# Designing a minibinder against an Acinetobacter HutD family protein

This site asks a small binder to pair with an exposed β-strand edge and cover the hydrophobic side chains beside it, while accommodating nearby charges. The target is a HutD family protein from Acinetobacter, possibly a single domain of it, and the binder has 64 residues.

Target sequence: MMKHLLASDYKKMRWKNGLGYTLELARSAGDDLAHFEWRISVADVSASGAFSNFLGMQRILSVLEGAGLCLNIEGIVHQLNKGQSICFSGERNVFAELLNGPIRDFNLIYNPNLWQAQHVRLAAKSAQTRHISADLIFLFNASTEPQVLQINGKSCLLLYYESILLDRQEAVESILTISGIFKNLCIIELRK

Starting binder: MITMREVYHAEEHEGYLLVFAKMKKDGKIQYVIEIVNKKTGKADVSLDTTDEEEFIRIMEEHKR

Predicted complex (target, then binder):
């Protein structure tokens, strides 16, 4: 099953401190808003501060825009520049310090007991083909340039801030083929 | 929510992409011609119709 999401489809969630918002791009199905198996989001971070804890969860965080940030994860400092990602436990206390001005992050939070996760960001000067074997595949265009993608031979347009969620949990073929000139395409792969 | 955006034809131009696409939104099919600004990522719709034959005719006449 393939679902194309527009920027207007995303749920905007204001932070409790009122200093920013999180844009929820997609989340796992379920009846409970407080509990999810996985959640994909983007946030504009304009001030240094603590990250919320997510008991029993893993996080993959990357910087889409801005100079970057330093993450202090229980006393150990990790610098994260634009285009880099880091995986860490959502149970740890994390303080983020902005290196130079606001940043935009791309974030996956997931239950590692239920899902294996991989995040890649693709940018290439020529057409490439990727073969992906995953139960869920999420594609997000982080570039203002439109991307015309071939997905199992079908030509699809993915505009800035649009996404495609591919649910292949009941697919007959286990391999998805994606081709195109990738201009800043964020891919999340989830396997049970 | 859009469930599909299928490209029938796309042309690269200086600063924009011209796209002829079929869209399925809330179970309804629309055929659109979009002009996408490459710097802003914003799309303007220059044609929006439910008539597939008209859409294909316009597209083929454009392609020459």
């Amino acid at each position: 099953m393939m679902k194309h999401l527009l920027a207007s489809d995303y749920k905007k969630m204001r932070w409790k401190n009122g200093l920013g918002y999180t844009l929820e791009l997609a989340r796992s199905a379920g009846d409970d808003l407080a509990h999810f198996e996985w959640r994909i989001s983007v946030a504009d971070v304009s001030a240094s501060g603590a990250f919320s804890n997510f008991l029993g969860m893993q996080r993959i965080l990357s910087v889409l825009e801005g100079a970057g940030l330093c993450l202090n994860i229980e006393g150990i400092v990790h610098q994260l520049n634009k285009g880099q990602s880091i995986c860490f436990s959502g149970e740890r206390n994390v303080f983020a310090e902005l290196l130079n001005g606001p940043i935009r992050d791309f974030n996956l939070i997931y239950n590692p007991n239920l899902w294996q996760a991989q995040h890649v960001r693709l940018a290439a000067k020529s057409a490439q083909t990727r073969h992906i074997s995953a139960d869920l595949i999420f594609l997000f265009n982080a570039s203002t340039e439109p991307q015309v993608l071939q997905i199992n031979g079908k030509s699809c347009l993915l505009l800035y801030y649009e996404s495609i969620l591919l649910d292949r949990q009941e697919a007959v073929e286990s391999i998805l083929t994606i081709s195109g000139i990738f201009k800043n395409l964020c891919i999340i792969e989830l396997r049970k | 929510m859009i469930t599909m955006r299928e490209v029938y034809h796309a042309e690269e131009h200086e600063g924009y992409l011209l796209v002829f696409a079929k869209m399925k939104k809330d179970g309804k099919i629309q055929y659109v011609i979009e002009i996408v600004n490459k710097k802003t990522g914003k799309a303007d719709v220059s044609l929006d119709t439910t008539d597939e034959e008209e859409f294909i005719r316009i597209m083929e006449e454009h392609k020459r």

At the start, the binder's first strand pairs with target S155 through the backbone of V7, and binder R5 forms a salt bridge with target E162. Its second and third strands cover target P146, L157 and L159, and a loop reaches target T144. All structures and binding effects here are computed predictions, not experimental findings. Each variant is built on the best design so far, called the current lead, and compared with it.

## 1. M to F at position 23

Binder M23, in the second strand, has no persistent contact with the target. Incorporating F is predicted to boost affinity, and this variant becomes the current lead. F23 also stays clear of the target, so contacts do not explain the gain. The ring may improve the binder's own packing.

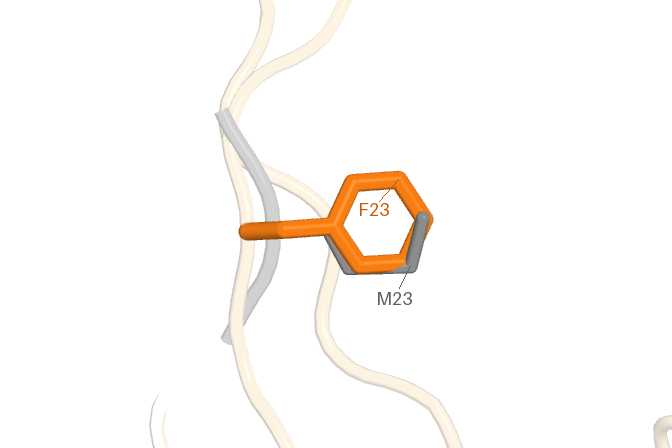
M to F at position 23, with no target residue close enough to draw; close-ups show the old side chain in gray, the new one in orange and target residues in blue. These views use one predicted model apiece and draw its polar contacts as dashes; some don't hold up in repeat predictions, and the text doesn't count them.

## 2. V to A at position 19

Binder V19, also in the second strand, rests against target L157. The computed summary for A here is an improvement, and the substitution is kept. A19 only grazes L157. Since less contact is favored, the smaller side chain may let the binder settle more comfortably over this leucine.

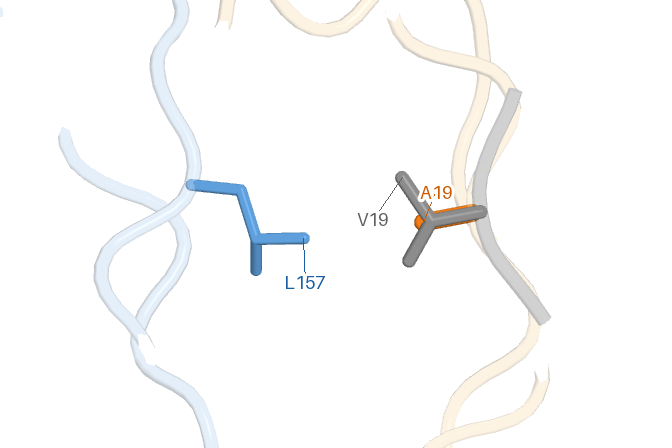
V to A at position 19, beside target L157.

## 3. T to V at position 3

Binder T3, in the N-terminal loop, brushes target H4. One would expect the V variant to bind more weakly than the current lead, so T stays. V3 makes only glancing contact with target M2, K3 and H4. It may give up a useful hydroxyl without burying much hydrophobic surface in return.

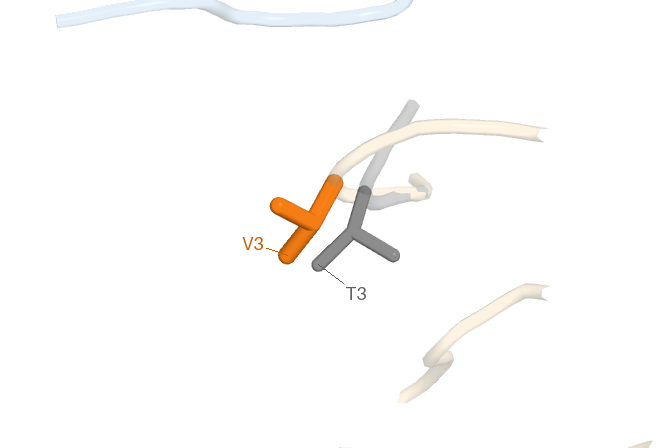
T to V at position 3, with no target residue close enough to draw.

## 4. V to Q at position 32

Binder V32, in the third strand, makes no lasting target contact. Incorporating Q leaves predicted affinity about the same, and it is not adopted. Q32 is likewise outside the interface. Binder R5 gains contact with target H4, without evident benefit.

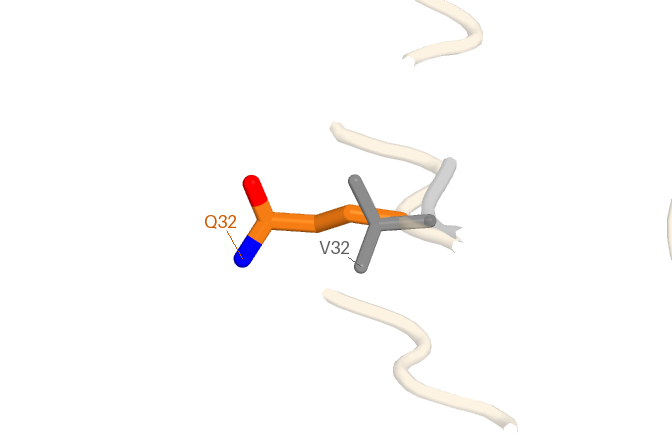
V to Q at position 32, with no target residue close enough to draw.

## 5. V to F at position 7

Binder V7 shares backbone hydrogen bonding with target S155 and lies against S155, C156 and L157. The predicted effect of F is neutral, so V remains. F7 preserves these interactions and reaches target V148. Binder L17 also gains target V148 and L157, and binder M4 gains target I151. The ring fits, but the extra contact brings no clear advantage.

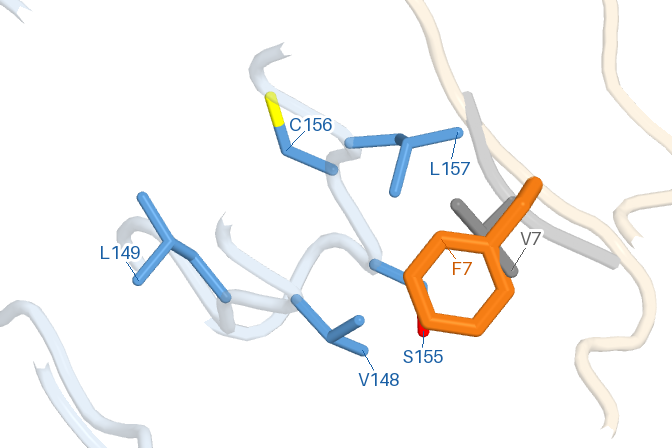
V to F at position 7, among target V148, L149, S155, C156 and L157.

## 6. E to D at position 34

Binder E34, in the third strand, lightly touches target L157 and L159. One would expect the D variant to bind about as tightly as the current lead, which stands. The shorter acid withdraws from both leucines, suggesting that those marginal contacts contribute little.

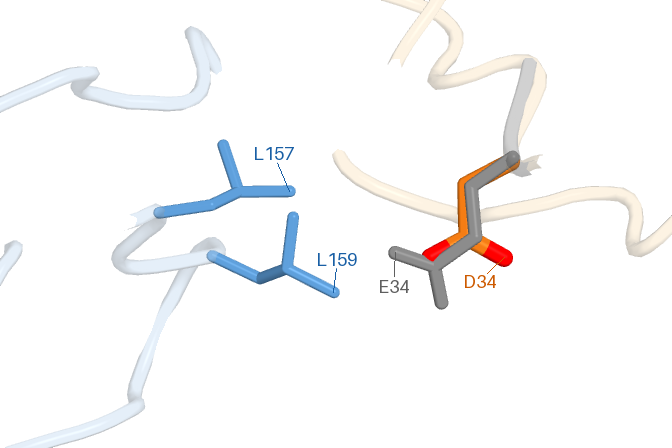
E to D at position 34, near target L157 and L159.

## 7. E to M at position 34

The same binder glutamate, at the fringe of target L157 and L159, now becomes methionine. Incorporating M is predicted to raise affinity, giving a new current lead. M34 still only skims the leucines, but binder R5 gains contact with target H4 and a side-chain hydrogen bond to the backbone of target L157. Removing the negative charge, which D retains, may suit this hydrophobic patch and free R5 to engage the target.

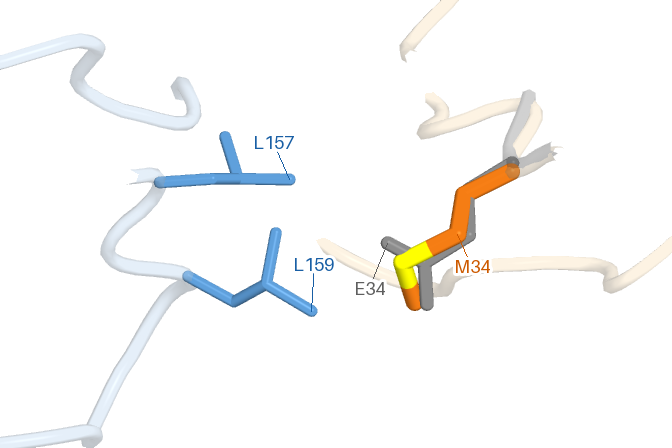
E to M at position 34, near target L157 and L159.

## 8. M to E at position 4

Binder M4, in the N-terminal loop, nestles against target M2, K154 and C156. The computed summary for E is a large setback, and M is retained. E4 forms a salt bridge with K154 but loses the methionine's packing. Binder M1 also loses its contacts with target K3 and D9, and binder I2 its backbone pairing with target H4. A surface ion pair seems a poor replacement for a hydrophobic anchor.

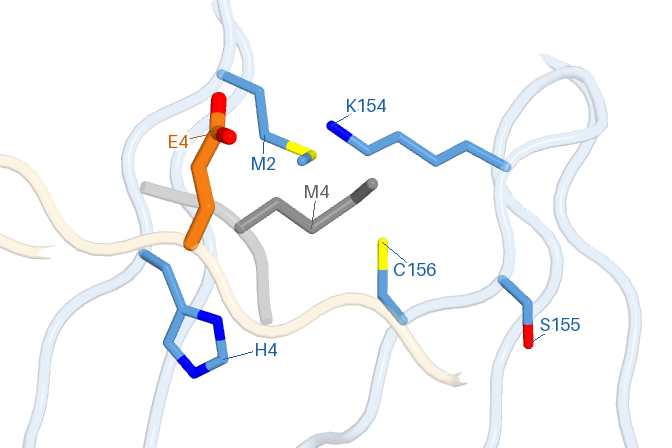
M to E at position 4, with target M2, H4, K154, S155 and C156.

## 9. A to E at position 19

Binder A19 sits just within reach of target L157. One would expect the E variant to bind far more weakly than the current lead, and it is discarded. The prediction yields no reliable binding arrangement, so its contacts are unknown. A longer, charged side chain plausibly fits poorly against the leucine, consistent with the preference for A over V.

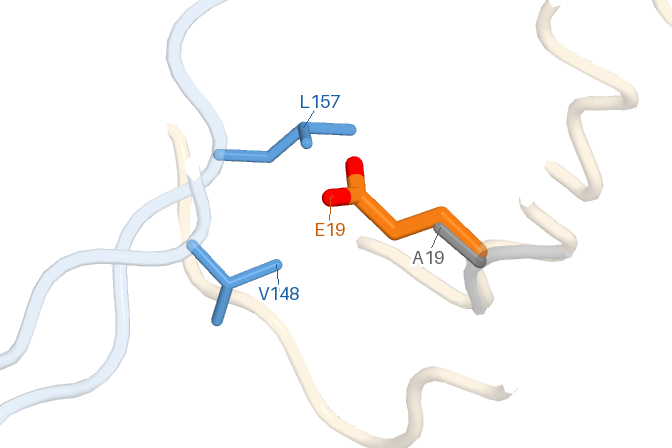
A to E at position 19, with the variant laid onto the earlier design's pose near target V148 and L157.

## 10. K to R at position 38

Binder K38, in a loop, hydrogen-bonds to target T144 through its backbone. Incorporating R barely alters predicted affinity, so K stays. R38 keeps that bond, lies against target E145 and P146, and forms a salt bridge with E145. It also approaches target K183, whose like charge may offset the attraction.

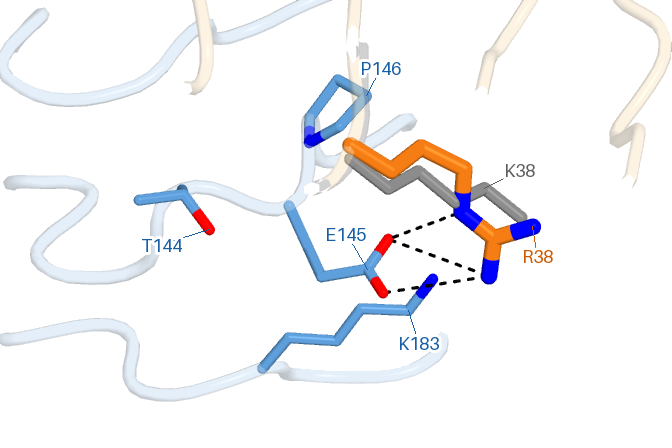
K to R at position 38, with target T144, E145, P146 and K183.

## 11. K to T at position 38

Binder K38, with its backbone bond to target T144, next gives way to a short, uncharged residue. In the model, T amounts to a neutral change and is not kept. T38 retains the bond and meets target P146, so the positive charge appears dispensable.

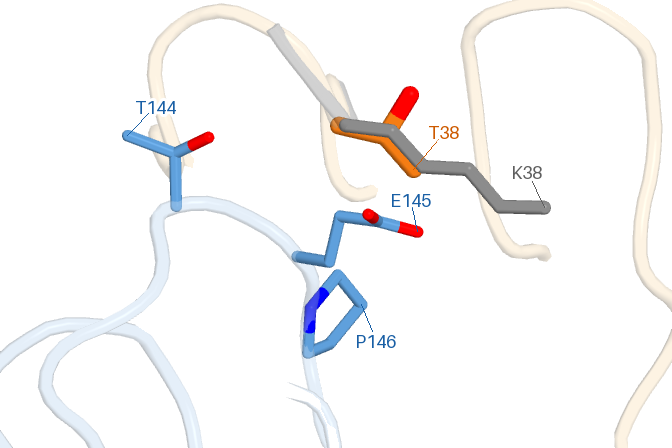
K to T at position 38, with target T144, E145 and P146.

## 12. T to S at position 40

Binder T40, in the same loop, grazes target T144 and Y160. One would expect the S variant to bind much like the current lead, which is unchanged. S40 keeps the same faint contacts, suggesting that the threonine's methyl group does little here.

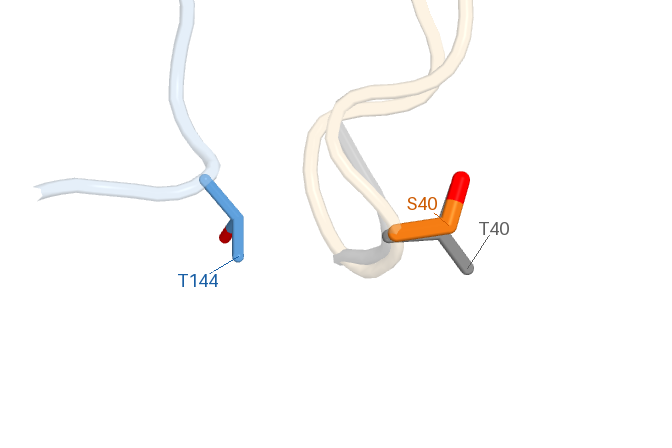
T to S at position 40, near target T144.

## 13. K to Y at position 38

An aromatic residue replaces binder K38, whose backbone engages target T144. Incorporating Y has essentially no predicted effect on affinity, and K remains. Y38 holds the backbone bond and leans on target E145 and P146, while binder K39 loses its own bond to T144. These changes may cancel, or each may matter little.

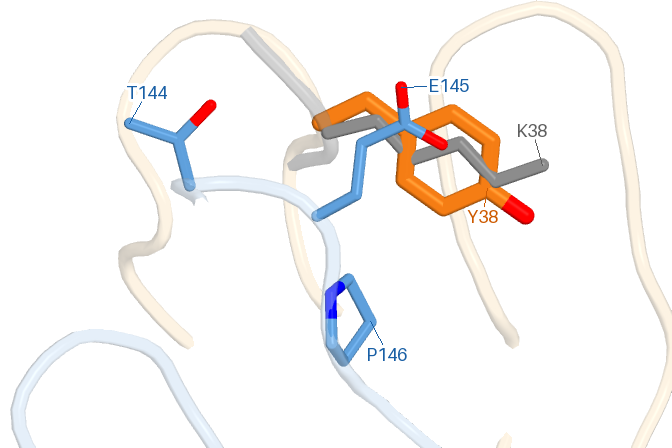
K to Y at position 38, with target T144, E145 and P146.

## 14. R to M at position 5

Binder R5, in the first strand, lies against target H4, L157 and L159. Its backbone hydrogen-bonds to H4 and L157, while its side chain bonds to the L157 backbone and forms a salt bridge with target E162. The predicted summary for M is a major setback, so R stays.

M5 preserves the bonds made by the binder backbone and the packing against L157. It loses the salt bridge, the side-chain hydrogen bond and the packing against H4 and L159. Methionine can mimic arginine's nonpolar stem but not its charged, hydrogen-donating tip, which probably accounts for much of the loss.

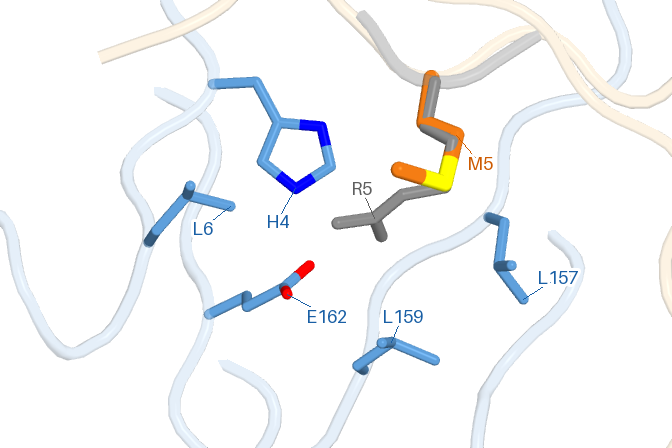
R to M at position 5, with target H4, L6, L157, L159 and E162.

## 15. K to N at position 38

Binder K38, linked to target T144 by its backbone, is exchanged for a small amide. One would expect the N variant to bind about as well as the current lead, and it is set aside. N38 keeps the link and touches target E145. Every residue tried here supplies that same backbone bond, which likely explains the tolerance.

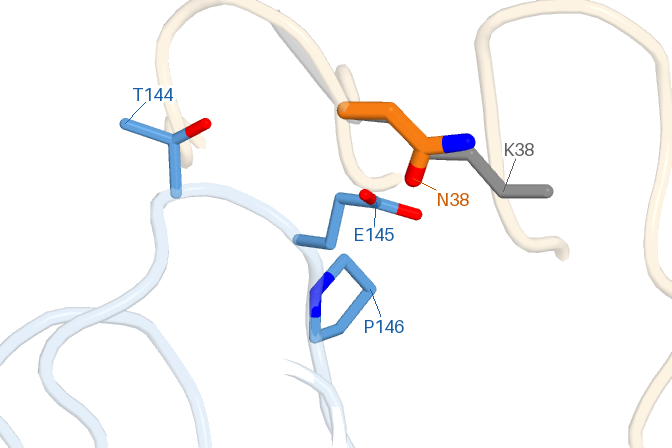
K to N at position 38, with target T144, E145 and P146.

## 16. I to E at position 2

Binder I2 pairs its backbone with target H4 and rests on H4 and L6. Incorporating E leaves computed affinity roughly unchanged, so I is retained. E2 instead contacts target M2 and forms a salt bridge with target K154. Binder T3 takes up backbone pairing with target M2 and H4, while binder M1 lets go of target K3, L5 and D9. The N-terminus appears to adopt a different, similarly favorable register.

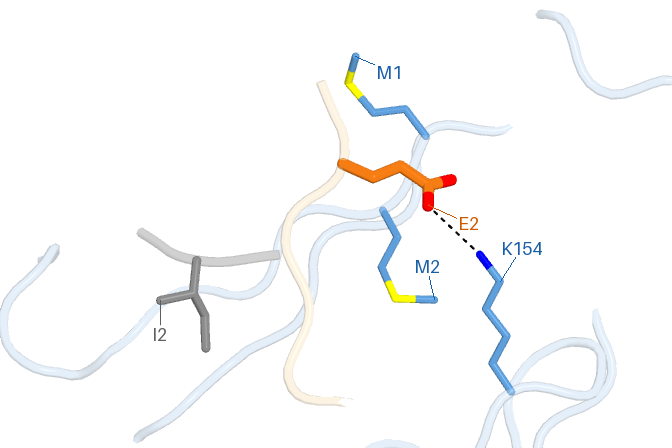
I to E at position 2, with the old binder laid onto the new pose beside target M1, M2 and K154.

## 17. K to Q at position 39

The backbone of binder K39 hydrogen-bonds to target T144. The modelled summary for Q is a neutral change, and K stays. Q39 loses the bond and only brushes T144. As with the Y38 variant, this bond seems expendable.

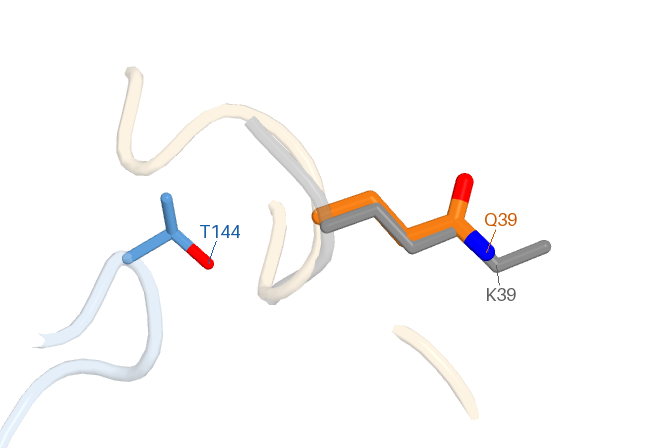
K to Q at position 39, near target T144.

## The resulting design

The best design carries V to A at position 19, M to F at position 23 and E to M at position 34. It is predicted to bind far better than the starting binder, and its interface is modelled with confidence.

Final binder: MITMREVYHAEEHEGYLLAFAKFKKDGKIQYVIMIVNKKTGKADVSLDTTDEEEFIRIMEEHKR

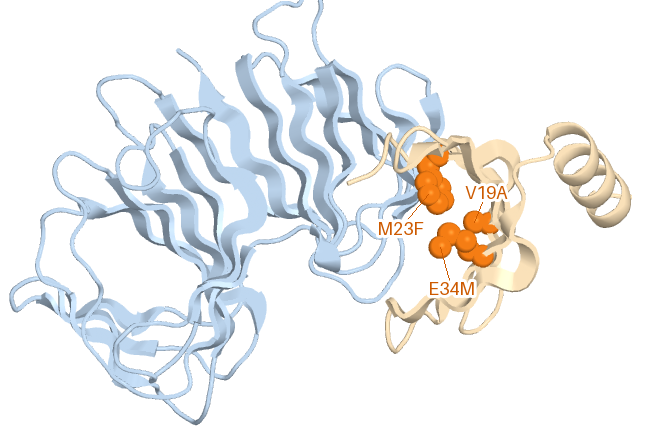
The final complex, with the target in pale blue, the binder in pale orange and side chains that differ from the start as orange spheres.

## What this target wants from a binder

The predictions favor a first strand that pairs with target S155 and L157, with hydrophobic M at binder position 4 against target M2, K154 and C156. They favor R at position 5, which combines packing with polar bonds to target L157 and E162. Position 7 accepts either V or F. Binder L17 and V36 cover target P146 and L159, though neither is varied.

Near target L157, the models prefer a small residue at binder position 19 and uncharged M over an acid at position 34. They also favor F at position 23, away from the interface, and T over V at position 3. Binder positions 38 to 40 tolerate every substitution tried, and added contacts there bring no predicted gain.

The substitutions to avoid most, on these predictions, are an acid at binder position 4 or 19 and the loss of arginine's charged tip at position 5.